The target is a DUF1758 domain-containing protein from Trichonephila clavata: MNAVKQRRTAIRGAFTKSANNLEDLLSSELSDVKFDEIEVTLEQLSVKFKQLKECDDQVHDLLQQEKCSQDIYEKEYLSYEKYEDRFIALKTKVNRITKPLSNEDGSSKNTQFTESVPHLKLPEIELRKFDGNPKE

The starting binder is a nanobody: QVQLVETGGGLVQPGGSLKLSCAASGSSSGSVRVGWYRQAPGKQRELVATMVFRRIIDSEDSVKGRFTISRDNAKNTVYLQMNSLKPEDTAVYYCNALYLKNLDDDYWGQGTQVTVSS

Here is the predicted structure of the unmutated complex.
């Protein structure tokens, strides 16, 4: 347990440093930033996130072996979720920059209603799952 | 409030050249991605070329080697140099911009007509 948590603490520090660096690049003036720096920094962040996921899986397995209380499980999950949420947010911002709009999505900011979800689903009376759903 | 205005369209013979311009007004400093799209009658709008920061990151295969995107940040203007024009290049050409201050919304110009015909 302690050895895995020590390694995780080091990787969390490296993740945070890489995430801060990426945020700094995204806030920089266009003349000061190269496209390759953003891509490389996101790749480095992705590697650190993958390593964190491996550590948190090991911590989860050890907590099950120790039969820890639900409160301890929830605390560990919430700690991991914070890093996952930050990674997703940064990756999404970079993808908005680096991915040109698709041919159909050129005006997509107002076209979420034109997603094929209602047109592709079979007729259903069930209320939409979006009520209380945090999905975009 | 950013407004994009395309100019430089018109009628041209096959094999000819045109240079499209997209001038930004309002607050265009800091646009992180710019691009050109086109829509021919009865067809879906398609990507022509895009640039992130000062680097070209994509261009449509049918225009590769013939069309070149560029930008002049001092003039807040994006260009599309179109060479060796063909009748199938006939379309309305739109410029597009994305700004770091508003990554949720793209800005679009009104379009400029390009017609390649004898």
């Amino acid at each position: 347990m302690n050895a895995v948590k020590q390694r995780r603490t080091a990787i969390r520090g490296a993740f945070t440093k890489s995430a801060n660096n990426l945020e700094d690049l995204l806030s920089s003036e266009l003349s000061d930033v190269k496209f390759d720096e953003i891509e490389v920094t996101l790749e480095q962040l992705s590697v650190k996130f993958k390593q964190l996921k491996e550590c948190d899986d090991q911590v989860h397995d050890l907590l099950q072996q120790e039969k820890c209380s639900q409160d301890i499980y929830e605390k560990e999950y919430l700690s991991y979720e914070k890093y996952e949420d930050r990674f997703i947010a940064l990756k999404t911002k970079v993808n908005r920059i680096t991915k040109p709009l698709s041919n159909e999505d050129g005006s997509s900011k107002n076209t979420q209603f034109t997603e094929s979800v209602p047109h592709l689903k079979l007729p259903e009376i069930e209320l939409r799952k979006f009520d209380g759903n945090p999905k975009e | 409030q950013v407004q994009l205005v395309e100019t430089g369209g018109g009628l041209v013979q096959p094999g000819g050249s045109l240079k499209l311009s997209c001038a930004a007004s309002g607050s265009s400093s800091g646009s992180v991605r710019v691009g050109w799209y086109r829509q021919a009658p009865g067809k879906q709008r398609e990507l022509v070329a895009t640039m992130v920061f000062r680097r070209i990151i994509d261009s449509e295969d049918s225009v590769k080697g013939r069309f070149t995107i560029s930008r002049d940040n001092a003039k807040n203007t994006v260009y599309l140099q179109m060479n060796s024009l063909k009748p199938e290049d006939t379309a309305v050409y739109y410029c597009n911009a994305l700004y770091l201050k508003n990554l949720d919304d793209d800005y679009w110009g009104q379009g400029t007509q390009v017609t390649v015909s004898s």

The site combines target helix residues, including D32, F35, D36, K93, R96 and I97, with target loop residues such as L30, P100 and L101. All three binder CDR loops and part of its framework meet this surface. Every structure here is modeled, and every outcome is predicted rather than measured.

Numbering is sequential along each chain, not by antibody convention. Residues belong to the binder unless marked as the target's. Each variant modifies the running best and is compared with it.

## Variant 1

Problem: Rate D105R as a modification to predicted binding.

Solution: Beneficial, most likely, and it is carried forward. This CDR3 replacement reverses a charge, yet both side chains only graze target R96. Elsewhere, F53 trades target V33 and I38 for target S31. These contacts do not explain the gain.

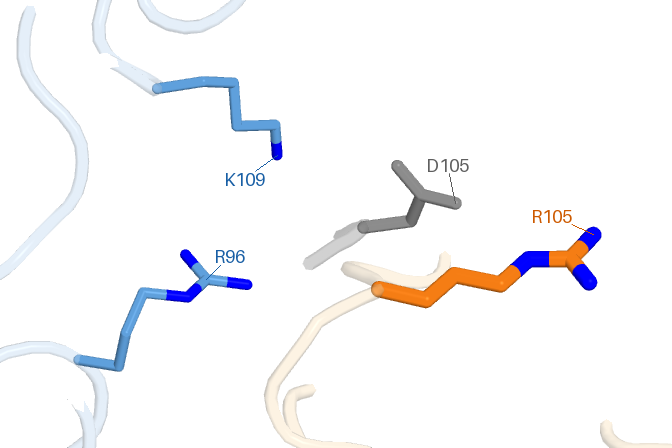
D105R beside target R96 and K109, with the old side chain gray, the new one orange and target residues blue. The close-ups each come from a single predicted structure, whose polar contacts are dashed; the text goes by what most predictions agree on, which may be fewer bonds.

## Variant 2

Problem: Say whether L103F raises predicted binding.

Solution: It doesn't; it lowers it. In CDR3, L103 rests against target K93 and I97, and its backbone hydrogen-bonds to target R96. The variant cannot be placed reliably, perhaps because the rigid ring fits poorly there. L103 stays.

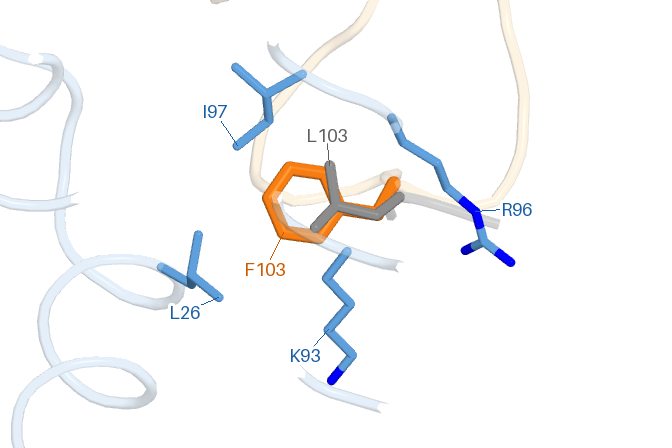
L103F with target L26, K93, R96 and I97.

## Variant 3

Problem: Does R54T/I56V/R105P strengthen the binder's hold on the target?

Solution: No, predicted binding gets weaker, so the set is dropped. In CDR2, T54 hydrogen-bonds to target D32, which R54 only brushes, while position 56 makes no lasting contact. P105 still skims target R96, and D104 gains a backbone hydrogen bond to it, but L103 leaves target I97. Proline may distort CDR3, though its effect is not isolated.

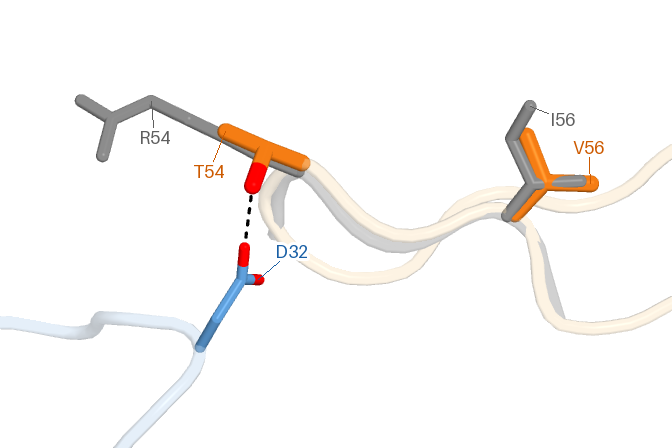
R54T/I56V with target D32, the old binder laid onto the new pose.

## Variant 4

Problem: Does V34A/F53V/R54S give better affinity than the running best has?

Solution: Yes, better predicted affinity, and all three are kept. V53 retains the phenylalanine's contacts with target L30 and S31 and adds target D32, to which S54 hydrogen-bonds through backbone and side chain. The pose shifts, moving R55 from target F35 to target D32. Position 34 stays out of contact. Smaller side chains may let CDR2 settle closer, but credit cannot be divided.

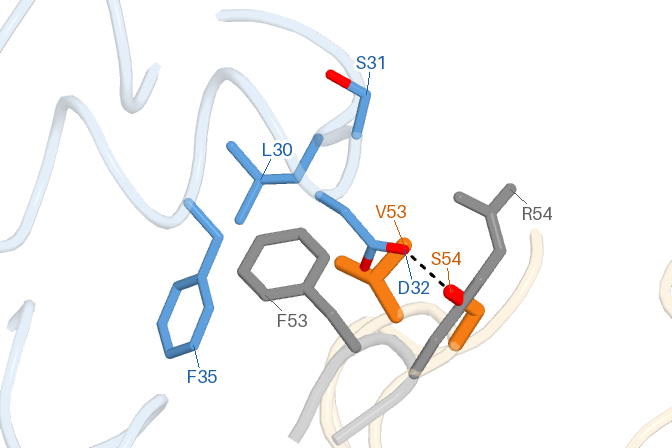
F53V/R54S with target L30, S31, D32 and F35.

## Variant 5

Problem: If T50I/L100G were adopted, would it be worth keeping?

Solution: No, predicted binding declines sharply. I50 lies against target P100 as threonine does, but G100 loses leucine's contact with target L30, and the pose shifts. Glycine may both remove hydrophobic packing and loosen CDR3; losing the hydroxyl at 50 could also matter.

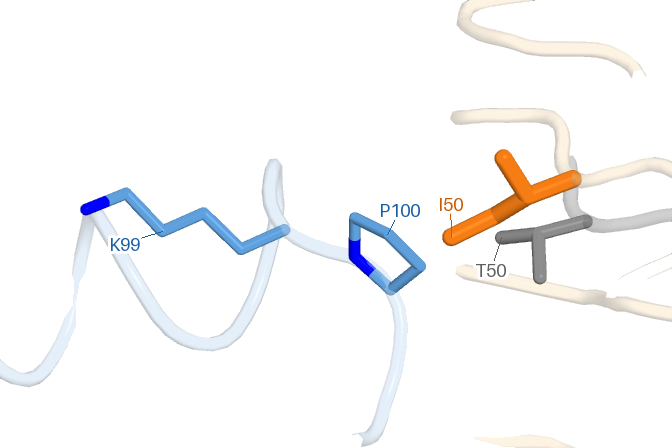
T50I with target K99 and P100.

## Variant 6

Problem: Rate I57L as a modification to predicted binding.

Solution: Neutral, most likely, so I57 stays. Either isomer only brushes target T98 and P100. As the pose shifts, L98 gains target I97 while V53 loses target D32. A conservative replacement at the interface's edge plausibly costs little.

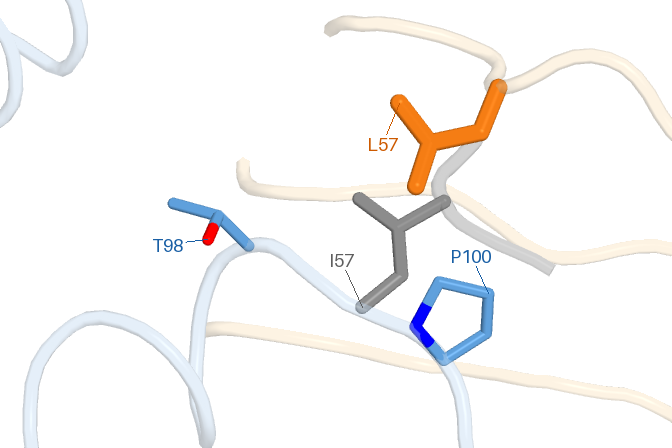
I57L with target T98 and P100.

## Variant 7

Problem: Say whether V32A/D58Y raises predicted binding.

Solution: It does, and both are carried forward. In CDR1, A32 gives up most of valine's packing against target L30 and I97. Y58 loses aspartate's contact with target P100 and just reaches target E104.

The gain may come from the shifted pose. R33 now meets target P100 and hydrogen-bonds to the backbone of target I97 instead of target K99, while framework R45 gains a backbone hydrogen bond to target N103.

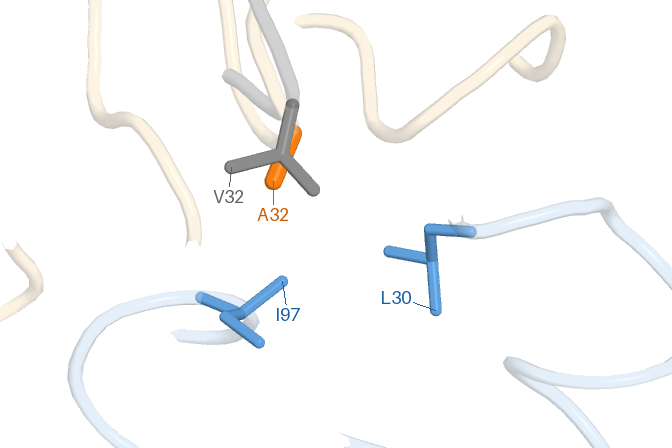
V32A with target L30 and I97.

## Variant 8

Problem: Does T50V/R55K/D106H strengthen the binder's hold?

Solution: No, predicted binding gets much weaker, and the running best stands. V50 loses target P100. K55 keeps the salt bridge to target D36 but not arginine's second one, to target D32. H106 still touches target L101 but lacks aspartate's salt bridge to target R96, which also loses hydrogen bonds with R33 and L103. Broken charge pairs are a likely cause.

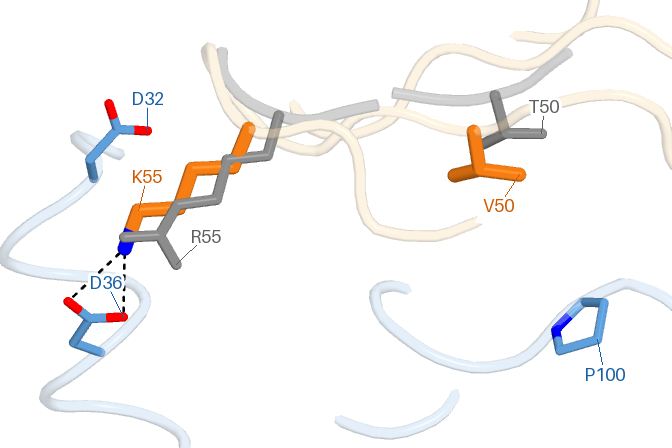
T50V/R55K with target D32, D36 and P100.

## Variant 9

Problem: Does R55S/L103G/D104Q give better affinity than the running best has?

Solution: No, poorer predicted affinity, so it is set aside. S55 forfeits both salt bridges, and G103 loses leucine's contacts with target K93, R96 and I97. In the shifted pose, Q104 packs against and hydrogen-bonds to target K93 and R96, and CDR1 gains target E29 and L30. These additions apparently compensate only in part.

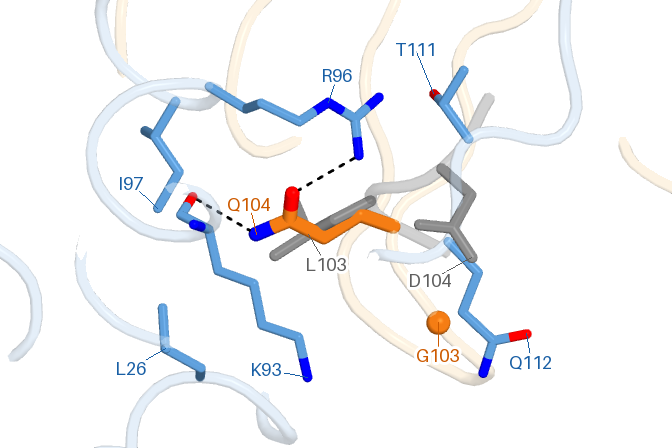
L103G/D104Q with target K93, R96, I97 and Q112, the old binder laid onto the new pose.

## Variant 10

Problem: Would I57M/Y58T/D106I be worth keeping for binding purposes?

Solution: No, predicted binding falls steeply. M57 gains packing against target F35, while T58 has no lasting partner. I106 loses both the salt bridge to target R96 and the contact with target L101, and R33, R45 and L47 each lose an interaction. As in variant 8, removing the acid opposite target R96 is a plausible cause, though not an isolated one.

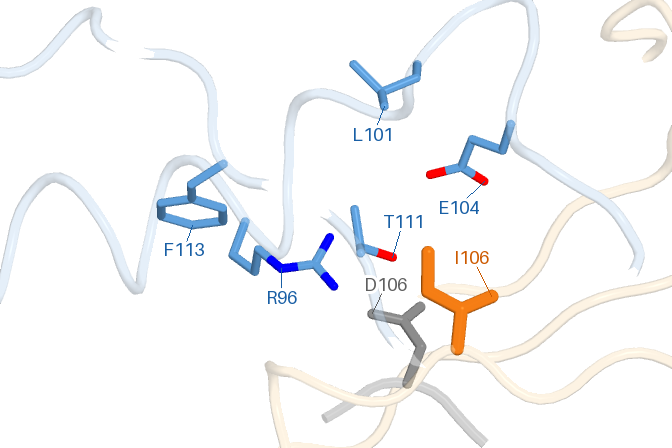
D106I with target R96, L101 and E104.

## Variant 11

Problem: Rate T50P/S54E/L103P as a modification to predicted binding.

Solution: Very harmful, most likely, and it is dropped. No dependable pose emerges, so explanations are tentative. Glutamate would put negative charge beside target D32, where serine hydrogen-bonds. The prolines could strain the backbone where T50 meets target P100 and where L103 bonds to target R96.

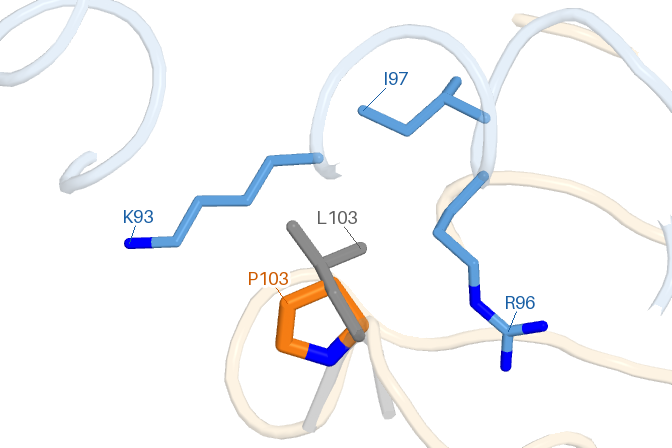
L103P with target K93, R96 and I97, the variant laid onto the earlier design's pose.

## Variant 12

Problem: Say whether S29F/S54T/R105P raises predicted binding.

Solution: It doesn't; it lowers it greatly, and the running best stands. The variant's placement is uncertain. S29 has no steady contact to lose, and variant 3 shows that T54 can hydrogen-bond to target D32. Both losing variants also carry P105, making CDR3 strain a suspect without clearing T54 or the bulky F29.

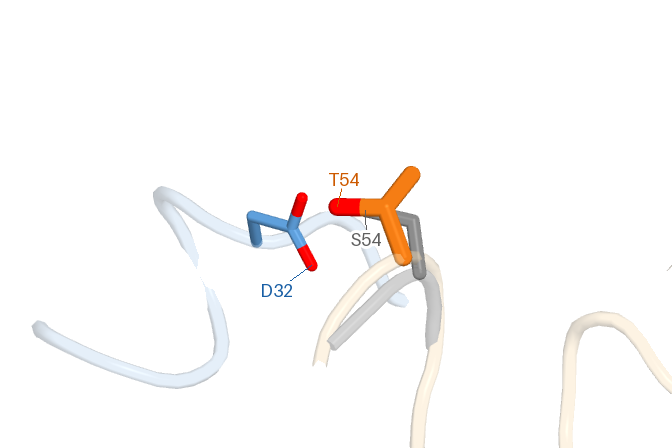
S54T with target D32, the variant laid onto the earlier design's pose.

## Variant 13

Problem: Does I57N/Y58N strengthen the binder's hold?

Solution: No, predicted binding weakens, and neither is kept. The asparagines lose light contacts with target T98, P100 and E104, and the shifted pose breaks the bond from R45 to target N103. The larger residues may help support CDR2's shape, since their direct contacts explain little.

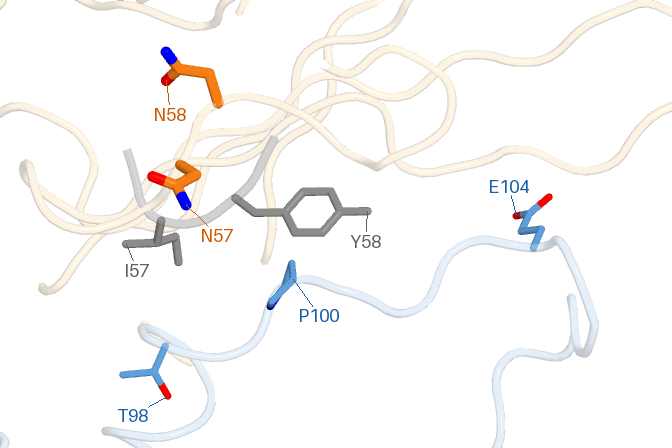
I57N/Y58N with target T98, P100 and E104.

## Variant 14

Problem: Does G30P/I56V/I57T give better affinity than the running best has?

Solution: Yes, better predicted affinity, and all three are carried forward. None of the new residues steadily touches the target. The pose shifts, L47 takes over from R45 in bonding to target N103, and L100 settles against target L30. The benefit seems indirect: proline may stiffen CDR1, while valine and threonine preserve beta-branching in CDR2.

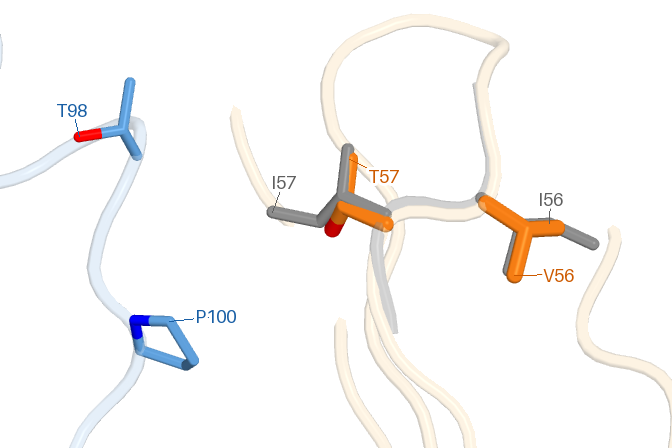
I56V/I57T with target T98 and P100.

## Variant 15

Problem: If R55N were adopted, would it be worth keeping?

Solution: No, predicted binding declines sharply. Arginine forms salt bridges with target D32 and D36, whereas the short, neutral asparagine holds neither. The pose shifts, and V52 leaves target F35. This single replacement isolates position 55 and suggests that charge and reach matter there.

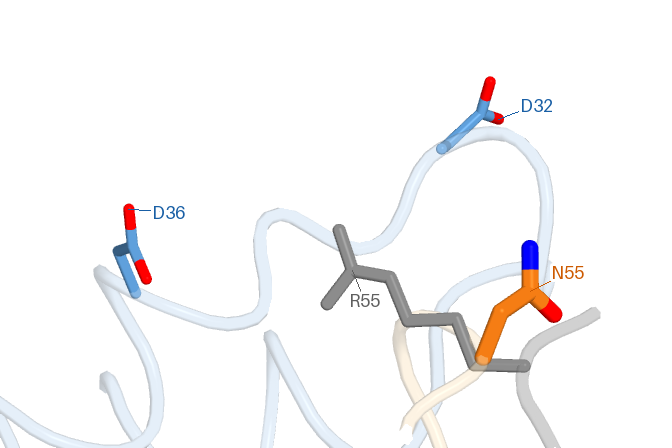
R55N with target D32 and D36.

## The design and its interface

The overall best is variant 14, predicted to bind far better than the start. It carries G30P/V32A/V34A/F53V/R54S/I56V/I57T/D58Y/D105R.

Its sequence is: QVQLVETGGGLVQPGGSLKLSCAASGSSSPSARAGWYRQAPGKQRELVATMVVSRVTYSEDSVKGRFTISRDNAKNTVYLQMNSLKPEDTAVYYCNALYLKNLDRDYWGQGTQVTVSS

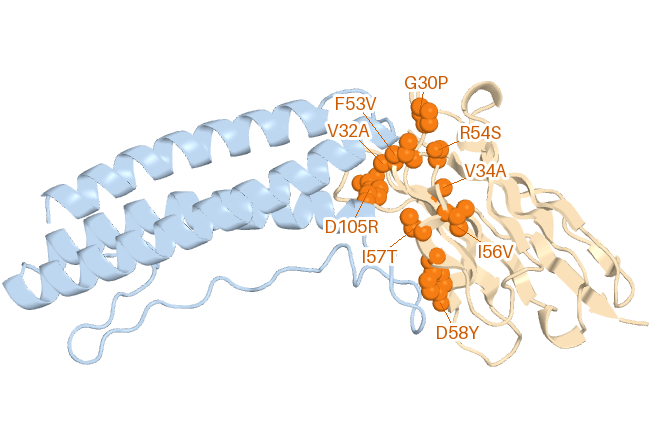
The final complex, with the target pale blue, the binder pale orange and side chains that differ from the start as orange spheres.

The predictions favor complementary charges at two places: arginine at 55 facing target D32 and D36, and, on evidence from combined replacements only, aspartate at 106 facing target R96. The favored design also has a small hydroxyl side chain at 54 bonding to target D32.

Aliphatic V52, V53, L98, L100 and L103 cover target L30, F35 and I97. T50 and L47 meet target P100, aromatic Y37 and W108 meet target L101, and R33 hydrogen-bonds to the target's backbone.

The predictions disfavor a short neutral residue at 55 and phenylalanine at 103. Less directly, they argue against replacing T50 or D106, glycine at 100 or 103, and proline at 103 or 105.